User: The target is part of the scaffold protein IQGAP1: MCCLFELLGLAAVTRINAAIRMGNSEKTMAEMMNPEAQLPEVYAFAADLYQKELATLQQQSHDGNLTHLELSVAVEMFSSVALINRALDSGDVSTVWKQ

The starting nanobody is: QVQLVESGGGLVQAGGSLRLSCAASRSIFLIFSMGWYRQAPGKQRELVADIFAFGRTNYADSVKGRFTIARDNAKNTAYLQMNSLKPEDTAVYYCNALLLSVGSEKLWGQGTQVTVSS

The two are predicted to dock like this:
Amino acid sequence: MCCLFELLGLAAVTRINAAIRMGNSEKTMAEMMNPEAQLPEVYAFAADLYQKELATLQQQSHDGNLTHLELSVAVEMFSSVALINRALDSGDVSTVWKQ
Amino acid sequence: QVQLVESGGGLVQAGGSLRLSCAASRSIFLIFSMGWYRQAPGKQRELVADIFAFGRTNYADSVKGRFTIARDNAKNTAYLQMNSLKPEDTAVYYCNALLLSVGSEKLWGQGTQVTVSS
Repeated sequence: MCCLFELLGLAAVTRINAAIRMGNSEKTMAEMMNPEAQLPEVYAFAADLYQKELATLQQQSHDGNLTHLELSVAVEMFSSVALINRALDSGDVSTVWKQ
Repeated sequence: QVQLVESGGGLVQAGGSLRLSCAASRSIFLIFSMGWYRQAPGKQRELVADIFAFGRTNYADSVKGRFTIARDNAKNTAYLQMNSLKPEDTAVYYCNALLLSVGSEKLWGQGTQVTVSS
């Protein structure tokens, strides 16, 4: 059972990296929201943020791939940025203090 | 206002060694990756080596086995140990860092000359 989850997680990371390379924010979001990916919370309203920033991180690597750990850390950071940006746009600063 | 401070370049005879250092001046942000690119006259800038926050490394084929990149996270510093240097390694070496802040931010050092004499 645990080996199956590891294999499913590796396959999900592979699909996420492929979607990022394609530049398709909708596909990237769908793959990141897949429970098999086991990523931190992803917010659909910020799809363009994730696509832009993850592509930048991916291009830094010689092989063009992000590991599960790297994706998890980056998604958590960009999700926090997404919530801060939404709070600033709405004038609700209570969310900013939770960061 | 994070700046990259490079050191360690210079003139060395073929077969010799140099160690480059790249220190981020101050950062409250995660330094996602650090690395070096090099550019010889008349050539395009090329990746030499990089290292990620959790220790993953990449090397250009031309330097594998001769160069080693390492990272000291406590000092926000990366080191490039360059052994068995060849004249074709002569170039300006640029440190690069990728910071996670409000998004992702790329920083470049000023460059340091490495000259390998035959």

How does it sit?

Model: With each chain numbered sequentially, the binder's Leu30, Phe32, Phe54, Leu98 and Leu100 cover a largely hydrophobic helical face that includes the target's Leu57, Val73 and Met77. CDR2 reaches the target's loop from Ser61 to Thr67. All structures and outcomes here are computed predictions, not measurements.

User: Would Leu100→Gly be a step backward for this binder?

Model: Yes, predicted binding worsens. This CDR3 leucine rests against the target's Leu57, Ala74, Met77 and Phe78. Glycine has no side chain to fill that space, and the variant cannot be placed reliably.

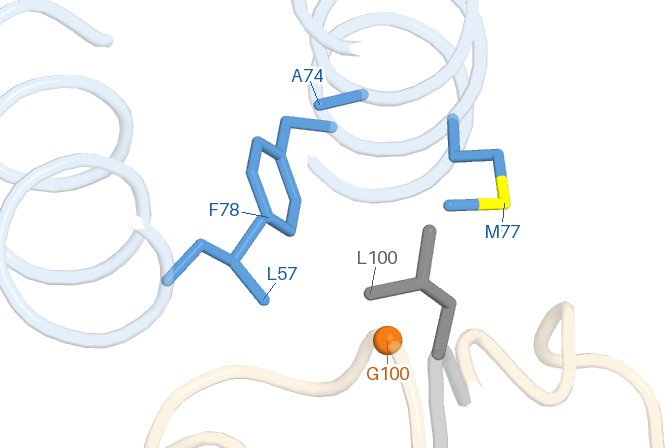
Leu100→Gly beside the target's Leu57, Ala74, Met77 and Phe78, with the old side chain gray, the new residue orange and the target blue. Only one of the repeated predictions is pictured each time, with dashes for its possible hydrogen bonds; the text goes by what most predictions agree on, which may be fewer bonds.

User: Is the binder worse than the running best after Phe52→Asp?

Model: Yes, it is predicted to bind worse. The CDR2 ring lies against the target's Ser61 and Glu70. The variant's pose is uncertain, but aspartate would shed surface and bring negative charge near that glutamate.

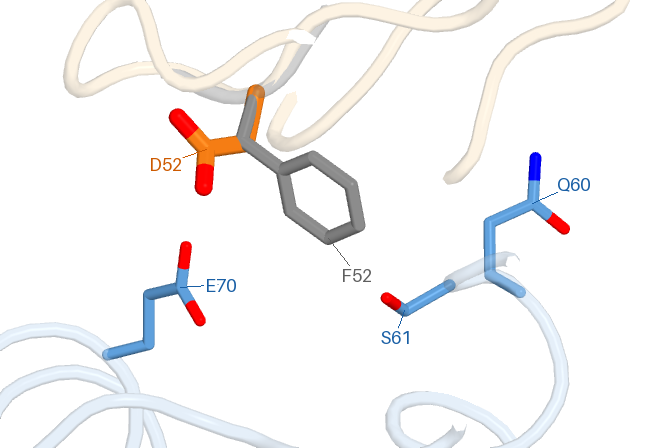
Phe52→Asp, overlaid on the earlier pose, near the target's Gln60, Ser61 and Glu70.

User: Should I expect Arg56→Asn to boost binding?

Model: No, expect a decline. This CDR2 arginine forms salt bridges with the target's Asp63 and Glu70, and hydrogen bonds with Ser61 and the Asn65 backbone. Short, neutral asparagine probably cannot span that network, and no dependable pose emerges.

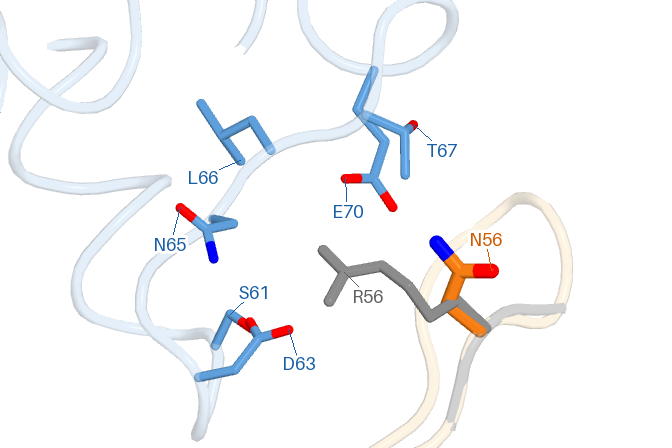
Arg56→Asn, overlaid on the earlier pose, near the target's Ser61, Asp63, Asn65 and Glu70.

User: Consider Ser101→Lys. Does it raise, lower or preserve binding?

Model: It raises predicted binding greatly and joins the running best. In CDR3, serine grazes the target's Met77 and Val81, and lysine only brushes Glu53, Met77 and Phe78. The gain may come from neighbors settling differently: the binder's Phe29, Leu100 and Val102 newly meet the target's Met77, Val73 and Glu53, respectively, although its Asn96 and Ser104 lose hydrogen bonds.

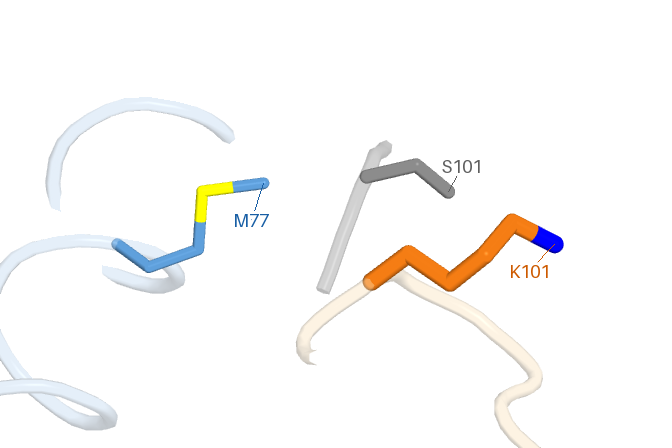
Ser101→Lys beside the target's Met77.

User: Would Ser104→Trp be a step backward?

Model: Yes, a large one in the prediction. This CDR3 serine now just skims the target's Glu53 and Thr56. Tryptophan leaves the pose uncertain, perhaps because it lacks room.

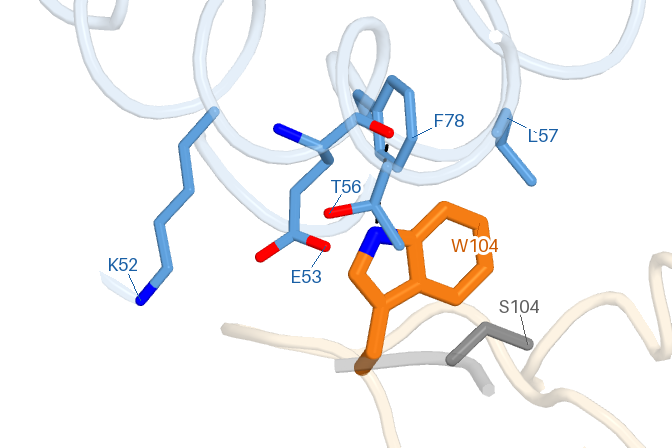
Ser104→Trp near the target's Glu53, Thr56 and Leu57.

User: Does Asn58→Asp make a worse binder than the running best?

Model: No, it is predicted to bind better, and is carried forward. In CDR2, aspartate keeps asparagine's contact with the target's His62 and adds a hydrogen bond to its backbone, plausibly anchoring that loop. The binder's Val102 also gains the target's Leu49, while Phe52 loses Glu70 and Arg56 loses its bridge to Asp63.

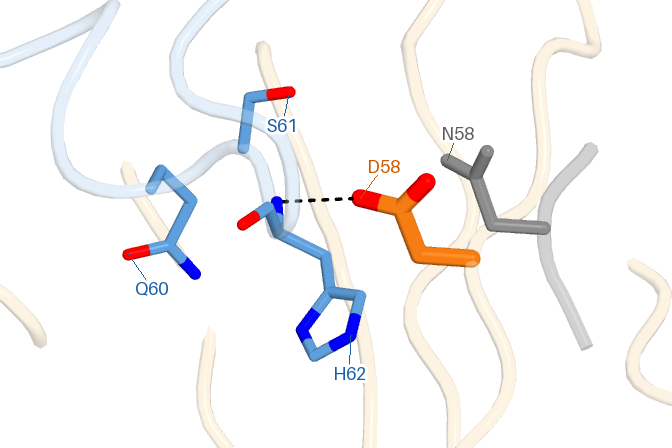
Asn58→Asp beside the target's Gln60, Ser61 and His62.

User: Should I expect Val102→Thr to boost binding?

Model: No, expect a steep decline. This CDR3 valine nestles among the target's Leu49, Glu53, Phe78 and Val81. Threonine is similar in shape, but its hydroxyl probably suits that mostly greasy patch poorly. The pose becomes unreliable.

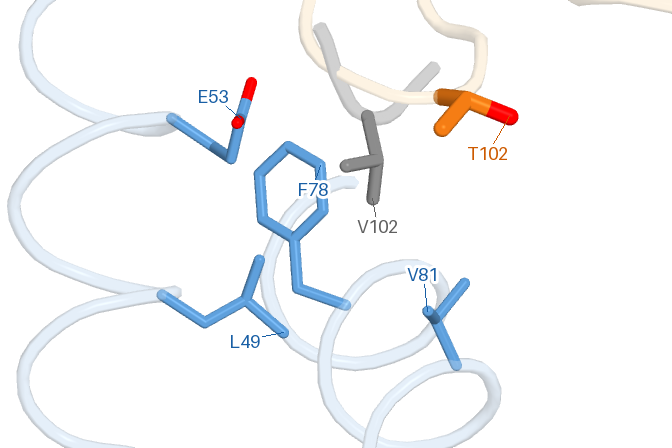
Val102→Thr, overlaid on the earlier pose, near the target's Leu49, Glu53, Phe78 and Val81.

User: Does Leu100→Asn raise, lower or preserve binding?

Model: It lowers predicted binding. Asparagine keeps the target's Met77 and hydrogen-bonds to the Val73 backbone, but gives up Leu57, Ala74 and Phe78. The polar bond apparently cannot repay the lost hydrophobic contact.

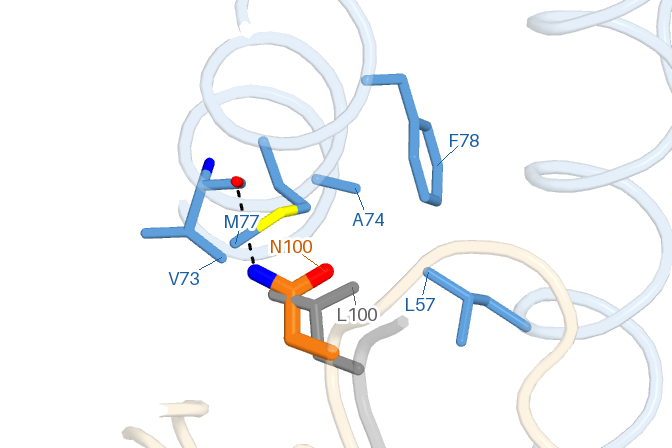
Leu100→Asn among the target's Leu57, Val73, Ala74, Met77 and Phe78.

User: Would Gly103→Tyr be a step backward?

Model: Yes, predicted binding worsens sharply. This CDR3 glycine's backbone hydrogen-bonds to the target's Glu53. Tyrosine instead leans on Leu49 and Glu53, while the binder's Val102 loses both and Leu100 loses Ala74. The ring seems to displace useful neighbors, even though the binder's Ser104 regains its bonds to Glu53.

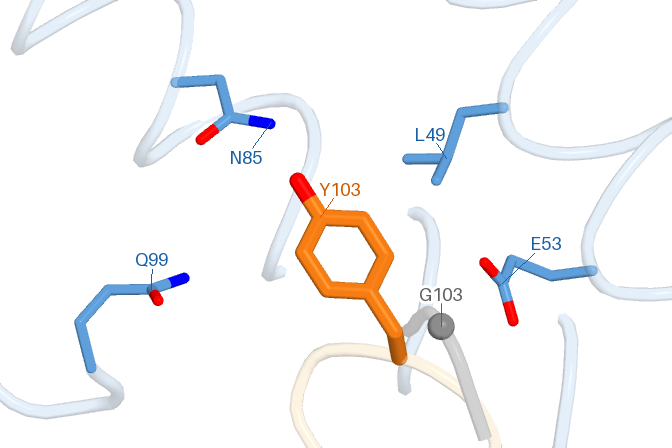
Gly103→Tyr near the target's Leu49 and Glu53.

User: Is the binder worse than the running best after Phe52→Leu?

Model: Yes, far worse by prediction. The ring now lies along the target's Gln60 and Ser61, and leucine yields no trustworthy pose. Since aspartate also does poorly, the broad, flat ring may matter more than hydrophobicity alone.

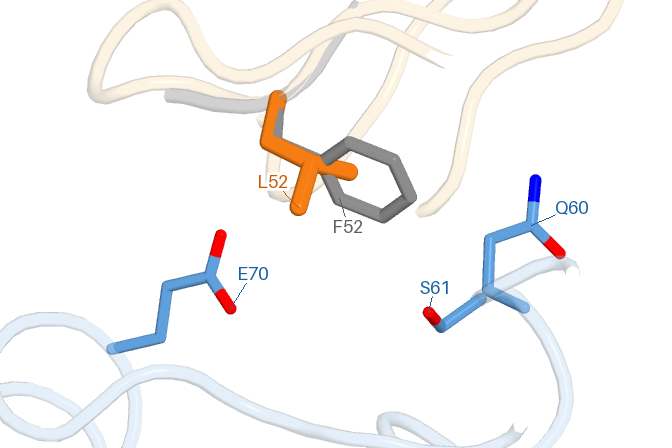
Phe52→Leu, overlaid on the earlier pose, near the target's Gln60, Ser61 and Glu70.

User: Should I expect Phe54→Ile to boost binding?

Model: No, expect a large drop. This CDR2 phenylalanine covers the target's Leu69, Glu70 and Val73. Isoleucine keeps the first two but loses Val73, probably for lack of reach.

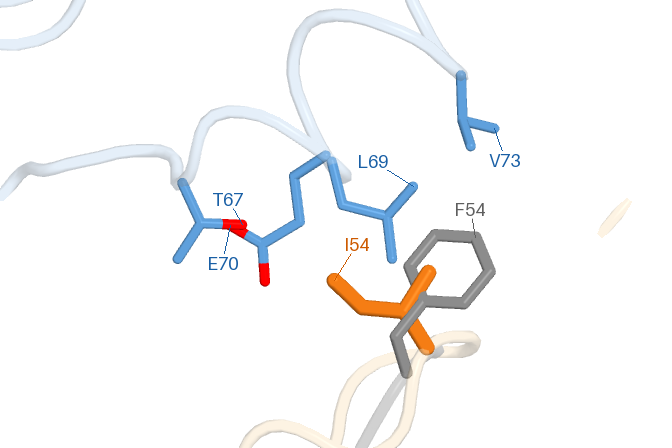
Phe54→Ile beside the target's Leu69, Glu70 and Val73.

User: Consider Lys106→Tyr. Does it raise, lower or preserve binding?

Model: It lowers predicted binding greatly. This CDR3 lysine hydrogen-bonds to the target's Gln60. A rigid ring may be unable to mimic that flexible donor, though the pose is too uncertain to tell.

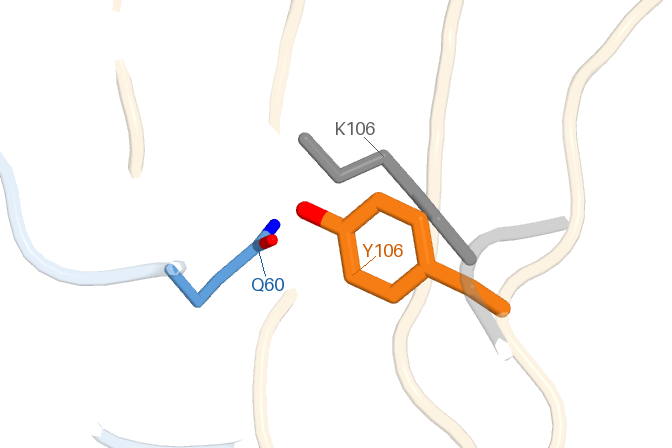
Lys106→Tyr, overlaid on the earlier pose, near the target's Gln60.

User: Would Asp50→Tyr be a step backward?

Model: Yes, a big one in the prediction. This CDR2 aspartate hardly meets the target's Gln60, so its contacts explain little. The variant has no reliable placement, and crowding is one possibility.

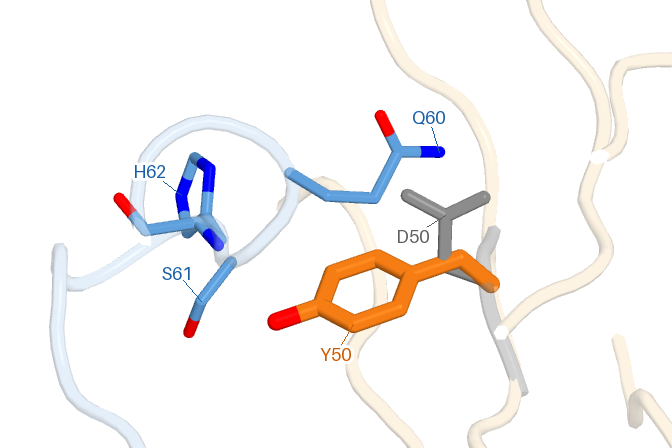
Asp50→Tyr, overlaid on the earlier pose, near the target's Gln60, Ser61 and His62.

User: Does Phe54→Tyr make a worse binder than the running best?

Model: Yes, it is predicted to bind worse. Tyrosine keeps the target's Leu69 and Val73 but loses Glu70. The binder's Asp58 also loses its bond to the His62 backbone, while Arg56 regains Asp63. The added hydroxyl may shift CDR2, though an aromatic ring costs less than isoleucine.

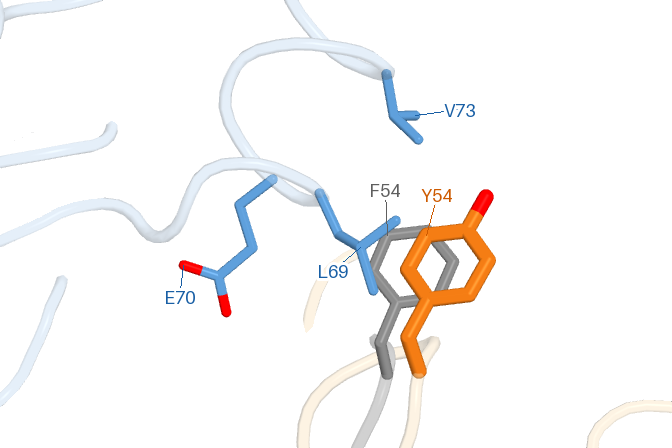
Phe54→Tyr beside the target's Leu69, Glu70 and Val73.

User: Should I expect Leu100→Phe to boost binding?

Model: No, expect about the same, so leucine stays. Phenylalanine keeps the target's Leu57, Val73 and Ala74 but loses Met77 and Phe78, while the binder's Phe32 gains Gln60. Set beside glycine and asparagine, this suggests the site mainly needs hydrophobic bulk.

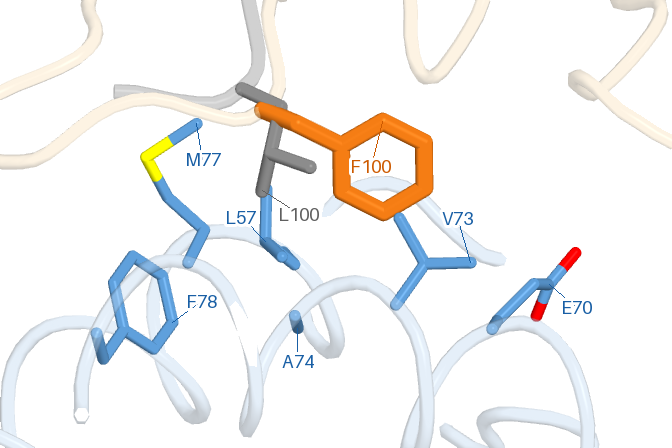
Leu100→Phe among the target's Leu57, Val73, Ala74, Met77 and Phe78.

User: Does Phe32→Val raise, lower or preserve binding?

Model: It lowers predicted binding sharply. This CDR1 ring spans the target's Leu57, Leu66 and Glu70. Valine is probably too short to bridge them, and the pose is left in doubt.

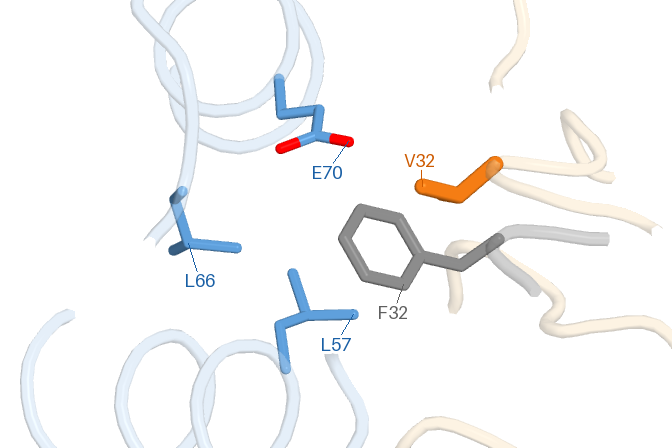
Phe32→Val near the target's Leu57, Leu66 and Glu70.

User: Which design is best overall?

Model: The one carrying the mutations Ser101→Lys and Asn58→Asp, which has a confidently modelled interface and is predicted to bind far better than the start: QVQLVESGGGLVQAGGSLRLSCAASRSIFLIFSMGWYRQAPGKQRELVADIFAFGRTDYADSVKGRFTIARDNAKNTAYLQMNSLKPEDTAVYYCNALLLKVGSEKLWGQGTQVTVSS

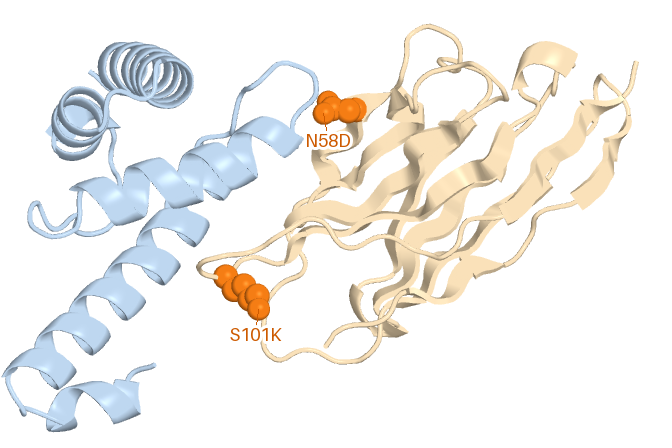
The final complex, with the target pale blue, the binder pale orange, and the binder's Asp58 and Lys101 as orange spheres.

User: What does this target want from a binder?

Model: The predictions favor phenylalanine at binder positions 32, 52 and 54, leucine or phenylalanine at 100, and valine at 102, together covering the target's helical face and the edge of its loop. They favor polar partners around this core: Arg56 for the target's Ser61, Asn65 and Glu70, Asp58 for His62, and Lys106 for Gln60. Lys101 helps, perhaps indirectly. They argue against shrinking the core side chains or making them polar, shortening Arg56, and putting bulky rings at binder positions 50, 103, 104 or 106.